# Substitutions in a nanobody directed at a bacterial GNAT family acetyltransferase

Target, a bacterial acetyltransferase (GNAT) family protein: MRQIEIVQAGIESLEMLMEWRMEVLRHVFVLPEDASIEELERANLRYYRQQIPQGGHVACFARVDGETVGCGGVCIYEEMPSPDNPNGRCAYLMNIYCREPYRHQGIGRVIVRWLVGQALDRGIKKIYLETTDSGRSLYKSVGFQEMKDMMHIVY

Starting nanobody, numbered sequentially like the target: QVQLQESGGGLVQAGGSLRLSCAVSGSFSRIDWMGWYRQAPGKQREFVASIFSSGSTLYRDSVKGRFTISRDNAKNTVYLQMNSLKPEDTAVYYCNALVFLDGGTGTLADYWGQGTQVTVSS

Predicted structure:
């Protein structure tokens, strides 16, 4: 049985949040370790500084045996209220990540479940994310389903 | 040591009802999340329903309106009321819980029950 600690990360943890966010970005985009992402780094710093204090982002770390092994976040924002989403609030999961030695041990599912709980605790029922094929089974195991009526513009 | 024990499974005719229970016992401080999964032969385990500490519930679309999840915090027990059962609901149903192992910390542990068979005949 793997014992996993989830720790919410507020603005007091900004340096660690930035370290992990940059690590996630390099892995998701398969960037070289020496790739320059200074503009993206500055943008994420501004995002955390703006959003965390006003409740627009909830972040966490996962720990095993005192070691931080994973992270996750949920972006909280508004859309126009509708019968499907009367309060107009939305939660969009991002930055779900676990370092390779700890993958496929249920840590990602615990992170995602915790973040969904944070959104639900805030009265947010419109909760979604973007995933690759490799992540699908994880999110389905928490209760996510395909969202068939979404479109985007390709440039 | 934390243990999850399911009960309430069995054989039922289509259109019938069953009520599953899952009791959590052992050394833990409190339950954060509880849920039900199911697995039919030759298929992957799939999510059925969950209930968060807030009381919020989530359901798989194919069971929404027919199944109701609830919890009794005093008994550390989650229930799954299954109505209007269909043959495709036939599976082993597993309880899953995310629990805090010690008081006041963030240490969470994920536990599974042994499963209970639900068989729905035509």
């Amino acid at each position: 049985m793997r014992q996993i600690e989830i720790v919410q990360a507020g603005i007091e943890s900004l340096e660690m949040l930035m370290e992990w966010r940059m690590e996630v970005l390099r892995h998701v985009f398969v960037l070289p370790e020496d790739a320059s992402i200074e503009e993206l780094e500055r943008a994420n710093l501004r995002y955390y500084r703006q959003q965390i204090p006003q409740g627009g982002h909830v972040a966490c770390f996962a720990r095993v045996d005192g070691e931080t092994v994973g992270c996750g976040g949920v972006c909280i924002y508004e859309e126009m209220p509708s019968p499907d989403n009367p309060n107009g609030r939305c939660a969009y999961l991002m930055n779900i990540y676990c370092r390779e030695p700890y993958r496929h041990q249920g840590i990602g599912r615990v992170i995602v479940r915790w973040l969904v709980g944070q959104a639900l605790d805030r009265g947010i029922k419109k909760i979604y994310l973007e995933t690759t094929d490799s992540g699908r089974s994880l999110y389905k195991s928490v209760g996510f389903q395909e969202m068939k009526d979404m479109m985007h513009i390709v440039y | 040591q934390v243990q999850l024990q399911e009960s309430g499974g069995g054989l039922v005719q289509a259109g019938g009802s069953l009520r599953l229970s899952c009791a959590v016992s052992g050394s833990f401080s409190r339950i954060d999340w509880m849920g039900w999964y199911r697995q039919a032969p030759g298929k992957q385990r799939e999510f059925v329903a969950s209930i968060f500490s807030s009381g919020s519930t989530l359901y798989r679309d194919s069971v929404k309106g027919r199944f109701t999840i609830s919890r009794d915090n005093a008994k550390n027990t989650v229930y799954l009321q299954m109505n209007s059962l269909k043959p495709e609901d036939t599976a082993v149903y597993y309880c899953n819980a995310l629990v805090f192992l010690d008081g006041g910390t963030g240490t969470l542990a994920d536990y599974w029950g042994q499963g209970t068979q639900v068989t729905v005949s035509s």

Every structure and binding outcome described here was predicted by computation, and none was measured.

## Trial 1. Positions 33 and 52

The first trial changed binder Trp33 to Phe in CDR1 and Phe52 to Ile in CDR2. Trp33 had rested against target Arg113, and Phe52 against Val116, Gly117 and Leu120 of the same helix. Predicted affinity declined relative to the starting design, which remained the template, the best design so far. The variant could not be placed reliably on the target. Smaller side chains may have covered the helix less well, although neither substitution was tested alone.

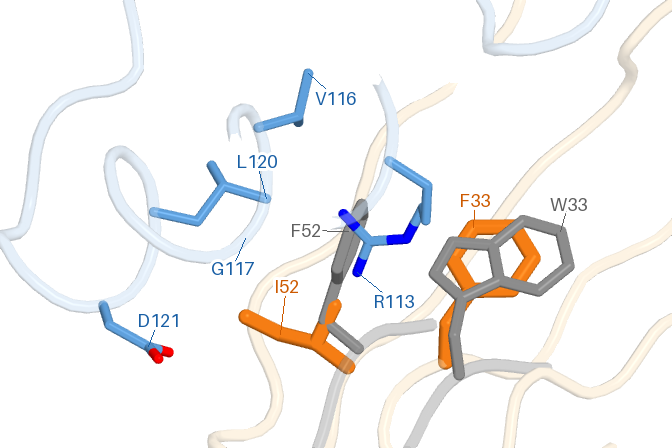
Trp33 to Phe and Phe52 to Ile near target Arg113, Val116, Gly117 and Leu120, with old side chains gray, new ones orange and target residues blue. Throughout, dashed lines are the polar contacts of just the one model drawn; some don't hold up in repeat predictions, and the text doesn't count them.

## Trial 2. Positions 54 and 111

Binder Ser54, hydrogen-bonded to target Asp121, became Tyr, and Tyr111, which lay against target Met1, became Phe. With these substitutions, the binder was expected to bind worse, and the template was kept. No dependable model of the complex emerged, leaving it unclear whether the added bulk at 54 or the missing hydroxyl at 111 mattered.

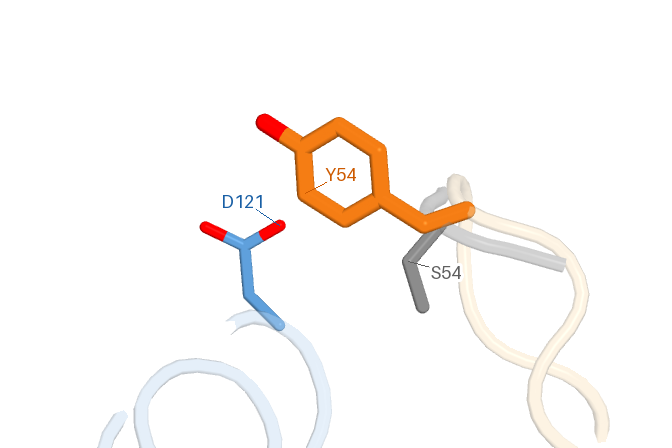
Ser54 to Tyr beside target Asp121.

## Trial 3. Positions 34 and 100

This trial changed Met34 to Asp in CDR1 and Phe100 to Gln in CDR3. Neither binder residue had maintained contact with the target. The resulting sequence was predicted to bind far more tightly and became the template.

The new residues made no lasting contact either. Elsewhere, the backbone of binder Tyr59 replaced Asp61 as the hydrogen-bond partner of target Gln145, while binder Leu98 gained contact with target Arg113, and Leu108 with Val110. An indirect effect on loop shape or orientation was plausible, but the contacts did not reveal the cause.

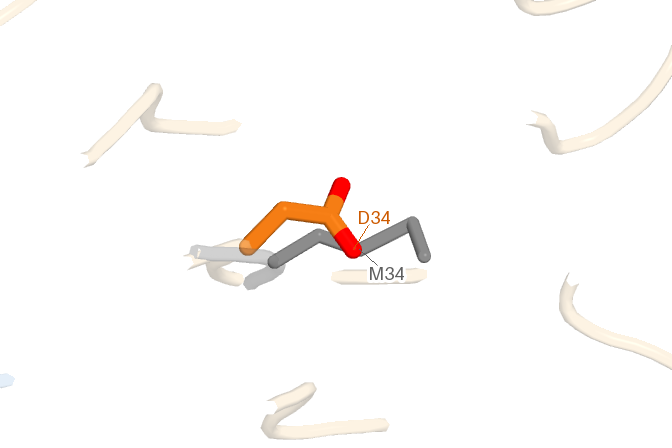
Met34 to Asp, with no target residue near enough to be drawn.

## Trial 4. Positions 52 and 106

Binder Phe52, lying over target Val116, Gly117 and Leu120, became Tyr. Gly106 in CDR3, whose backbone bonded to that of target Ile6, became Arg. Predicted affinity showed little departure from the template, which was retained. Tyr52 kept the helix contacts and added target Arg113, while Arg106 kept the backbone bond and touched target Glu5. Both positions appeared to tolerate the larger residues.

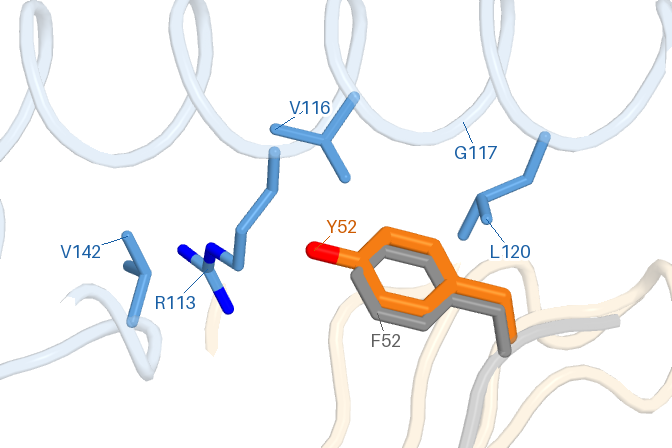
Phe52 to Tyr against target Arg113, Val116, Gly117 and Leu120.

## Trial 5. Positions 98 and 106

Binder Leu98, seated against target Val110 and Arg113, became Met, and Gly106, paired with target Ile6, became Thr. The binder was expected to bind worse with this pair, which was discarded. Both residues kept their partners, but binder Tyr37 lost a hydrogen bond to target Arg109, and Leu108 lost contact with target Val110. Flexible methionine or branched threonine may have altered how CDR3 settled against the helix.

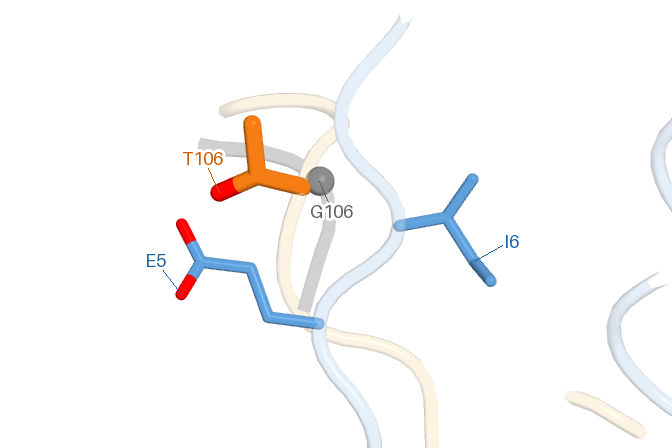
Gly106 to Thr beside target Glu5 and Ile6.

## Trial 6. Positions 107 and 108

The next substitutions were Thr107 to Tyr and Leu108 to Thr. Binder Thr107 had grazed target Gln3, Ile4 and Glu5. Leu108 had formed a backbone hydrogen bond with target Ile4 and nestled against Ile6 and Val110. This sequence was modelled as binding far more loosely and was not carried forward.

Tyr107 only brushed target Ile6, and Thr108 only Glu5. The backbone bonds from binder positions 106 and 108 both vanished, as did the Tyr59 bond to target Gln145 and the Phe47 contact with Ser141. CDR3 had apparently slipped along the target strand, perhaps because threonine was too small and polar to anchor it as leucine had.

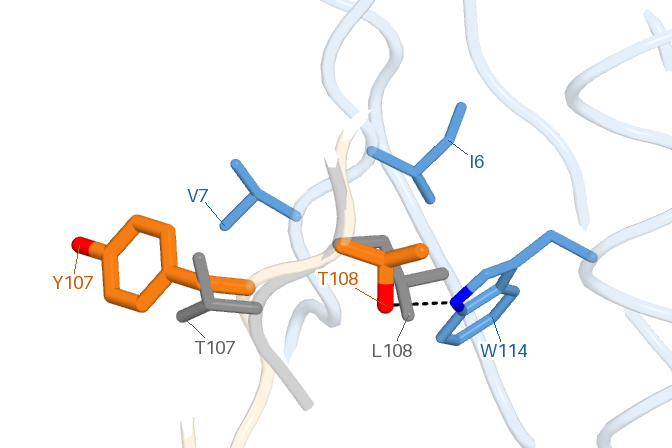
Thr107 to Tyr and Leu108 to Thr near target Ile6, Val7 and Trp114, with the old binder overlaid on the new pose.

## Trial 7. Positions 96 and 106

Binder Asn96, hydrogen-bonded to target Arg109 and Arg113, became Gln, and Gly106, backbone partner of target Ile6, became Tyr. Predicted affinity fell steeply, so the template stood. Tyr106 preserved the backbone bond, but Gln96 held only Arg113. Binder Tyr37 also lost its bond to Arg109, and Leu98 its contact with Arg113. Disruption around the two target arginines seemed the likelier cause, although Tyr106 could not be excluded.

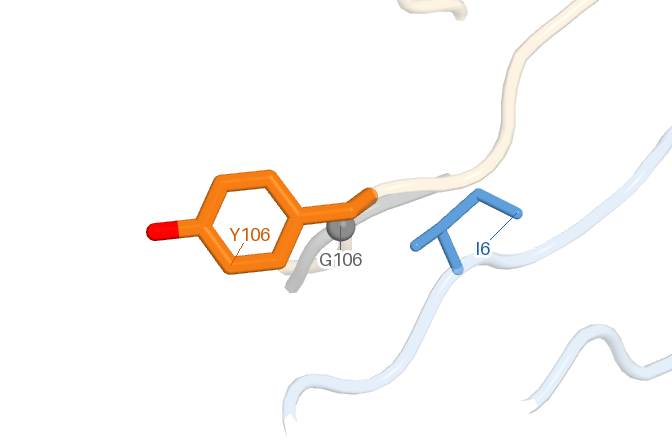
Gly106 to Tyr beside target Ile6.

## Trial 8. Positions 98 and 109

Binder Leu98, in contact with target Val110 and Arg113, became Glu, and Ala109, lightly touching target Met1 and Arg2, became Gly. With both in place, much worse binding was expected, and the pair was dropped.

Glu98 kept both contacts and formed a salt bridge with Arg113, while Gly109 grazed only Arg2. Binder Ser54 bonded to target Asp121 and Leu58 met Leu120. However, binder Tyr37 switched from target Arg109 to Arg113, Asn96 lost Arg109, and Tyr59 lost Gln145. A charge beside nonpolar Val110, or a more flexible loop with glycine, may have cost more than the salt bridge supplied.

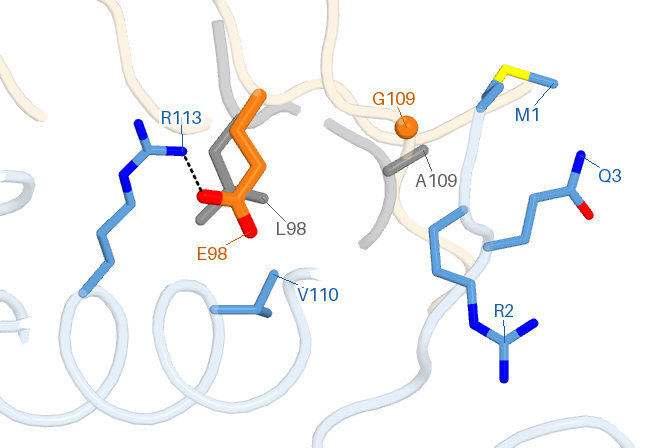
Leu98 to Glu and Ala109 to Gly near target Met1, Arg2, Val110 and Arg113.

## Trial 9. Positions 106 and 108

This trial changed binder Gly106 to Arg and Leu108 to Tyr. The old residues had bonded to the backbone of target Ile6 and Ile4, respectively, with Leu108 also contacting Ile6 and Val110. The sequence was predicted to bind more tightly and became the template.

Both backbone bonds survived. Arg106 formed a salt bridge with target Glu5 and touched Val7, while Tyr108 kept Ile6 and exchanged Val110 for Trp114. Since Arg106 had brought no net gain in trial 4, the tyrosine ring reaching the tryptophan was a plausible contributor, though it was not isolated.

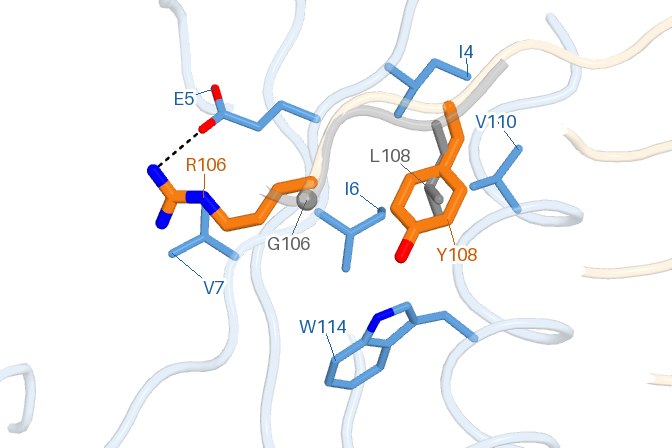
Gly106 to Arg and Leu108 to Tyr among target Ile4, Glu5, Ile6, Val7 and Trp114.

## Trial 10. Positions 106 and 110

Binder Arg106, which engaged target Glu5, Ile6 and Val7, became Asn. Asp110, salt-bridged to target Arg109 and Arg113, became Glu. Predicted affinity declined, and the template was retained. Asn106 kept only the backbone bond. Glu110 preserved both salt bridges, but binder Tyr37 and Asn96 lost their bonds to Arg109, with Tyr37 turning to Arg113. The longer acid may have displaced the arginines, and losing Glu5 may also have contributed.

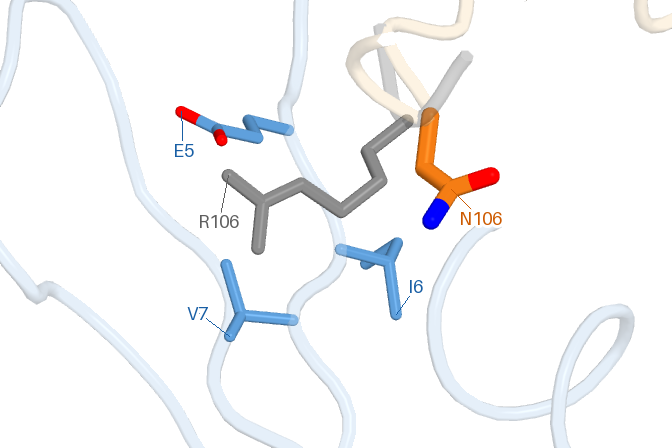
Arg106 to Asn beside target Glu5, Ile6 and Val7.

## Trial 11. Positions 32 and 58

Binder Asp32 in CDR1, which had no persistent target contact, became Leu, and Leu58 in CDR2, which grazed target Val142, became Asn. The binder was expected to bind better with these substitutions and was adopted as the template.

Leu32 lightly touched target Trp114, Asn58 brushed Val142, Gly143 and Gln145, and binder Phe52 gained contact with Arg113. Leucine may have suited the aromatic neighbor, and asparagine the more polar loop, but such faint contacts explained little.

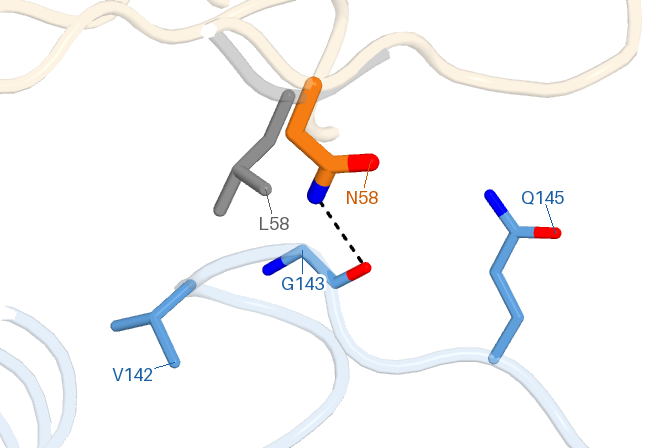
Leu58 to Asn near target Val142, Gly143 and Gln145.

## Trial 12. Positions 96 and 106

Binder Asn96, bonded to target Arg109 and Arg113, became Glu, and Arg106, which engaged target Glu5 and Ile6, became His. The sequence was predicted to bind with much the same tightness and did not replace the template.

Glu96 formed salt bridges with both arginines, but binder Asp110 lost its bridge to Arg109, and His106 kept only the backbone bond. Gains and losses may have cancelled. Because glutamate is as long as glutamine, length alone was unlikely to explain trial 7.

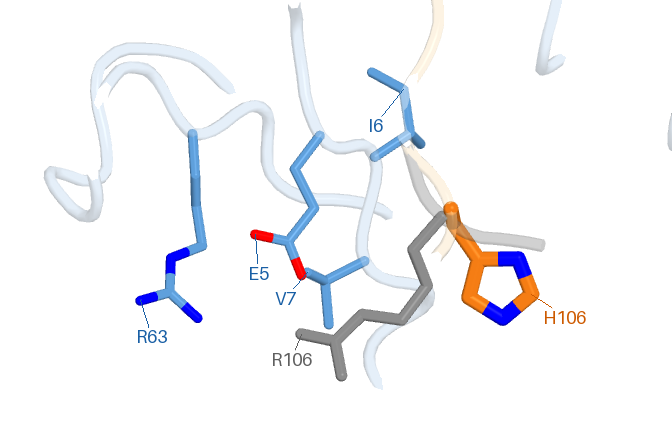
Arg106 to His near target Glu5, Ile6, Val7 and Arg63.

## Trial 13. Positions 33 and 59

Binder Trp33, lying against target Arg113, became Leu, and Tyr59, whose backbone bonded to target Gln145, became Trp. Predicted affinity dropped below that of the template, which was kept. Both contacts persisted and the backbone of binder Asp61 also bonded to Gln145, but Phe52 lost Arg113. As in trial 1, removing the broad indole, well suited to lying against arginine, was a possible cause.

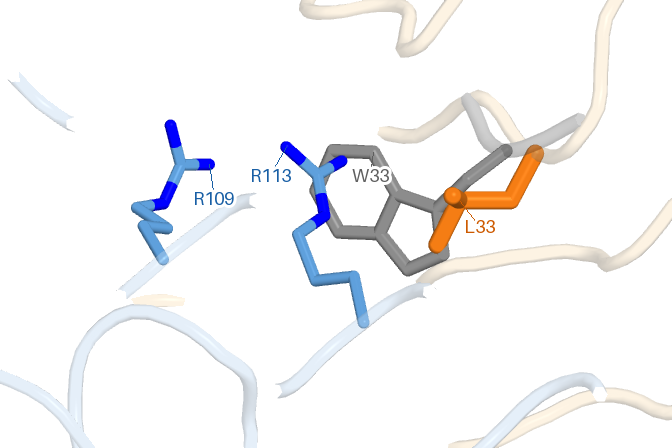
Trp33 to Leu near target Arg109 and Arg113.

## Trial 14. Positions 54 and 56

Binder Ser54, by now only skimming target Leu120 and Asp121, became Arg, and Ser56, which touched Leu120, became His. The variant was expected to bind about equally well, and the template stayed. Arg54 formed a salt bridge with Asp121, and His56 kept the Leu120 contact. An ion pair at the interface edge probably gained little over interactions with water.

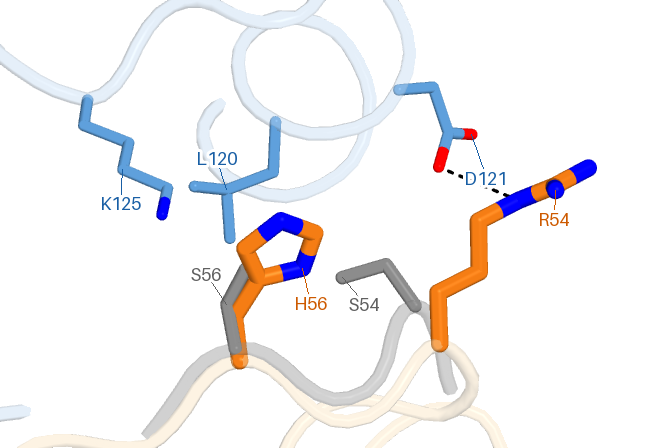
Ser54 to Arg and Ser56 to His near target Leu120, Asp121 and Lys125.

## Trial 15. Positions 106 and 107

Binder Arg106, partner of target Glu5 and Ile6, became Ser, and Thr107, resting on target Gln3, became Ile. The sequence bound with essentially unchanged tightness in the prediction and was not adopted. Ser106 lost the salt bridge but kept the backbone bond, contacted Ile6 and added a hydrogen bond to its backbone. Ile107 touched Gln3 and Glu5. The salt bridge therefore appeared replaceable while the strand pairing held.

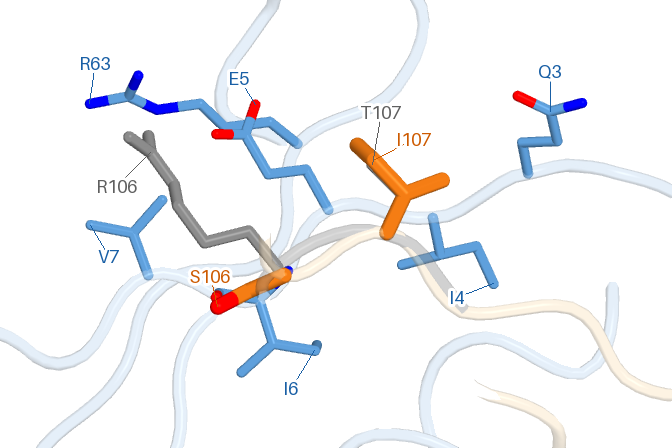
Arg106 to Ser and Thr107 to Ile along target Gln3, Ile4, Glu5 and Ile6.

## Trial 16. Positions 58 and 108

Binder Asn58 and Tyr108 were both returned to Leu. Asn58 had brushed target Val142, Gly143 and Gln145. Tyr108 had paired with target Ile4, contacted Ile6 and Trp114, and hydrogen-bonded to Trp114. Predicted affinity declined, and the template was retained. Leu58 grazed only Val142, Leu108 kept Ile4 and Ile6 but traded Trp114 for Val110, and binder Phe52 lost target Arg113. This supported the value of the original pair without separating its members.

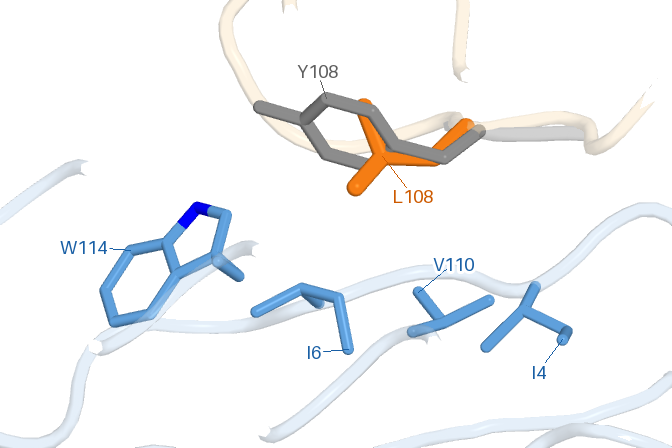
Tyr108 to Leu among target Ile4, Ile6, Val110 and Trp114.

## The resulting design and the target's preferences

The best design came from trial 11 and was predicted to bind far better than the start, with a confidently modelled interface. It carried Asp32 to Leu, Met34 to Asp, Leu58 to Asn, Phe100 to Gln, Gly106 to Arg and Leu108 to Tyr.

Final sequence: QVQLQESGGGLVQAGGSLRLSCAVSGSFSRILWDGWYRQAPGKQREFVASIFSSGSTNYRDSVKGRFTISRDNAKNTVYLQMNSLKPEDTAVYYCNALVQLDGGTRTYADYWGQGTQVTVSS

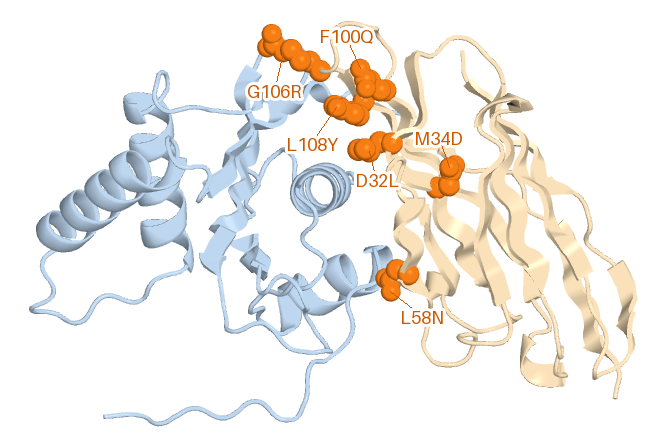
The final complex, with the target pale blue, the binder pale orange and side chains differing from the start as orange spheres.

The predictions favored a CDR3 whose backbone paired with target Ile4 and Ile6 through binder positions 108 and 106. Position 108 suited a large hydrophobic side chain, with tyrosine also reaching target Trp114, whereas 106 accepted several residues. Target Arg109 and Arg113 were best served by binder Asn96, Asp110 and Tyr37, with Leu98 against Val110 and Arg113. Aromatic residues at binder positions 33 and 52 covered the target helix from Arg113 to Leu120, while Phe47 and the Tyr59 backbone held the stretch from Val142 to Gln145. Asp34 with Gln100, and Leu32 with Asn58, were favored as pairs despite little or no direct contact.

With the caveat that substitutions were always paired, the predictions argued against shrinking binder residues 33 or 52, replacing Leu98, placing a small polar residue at 108, or disturbing the hydrogen bonds to target Arg109. An added salt bridge was not in itself enough to improve predicted binding.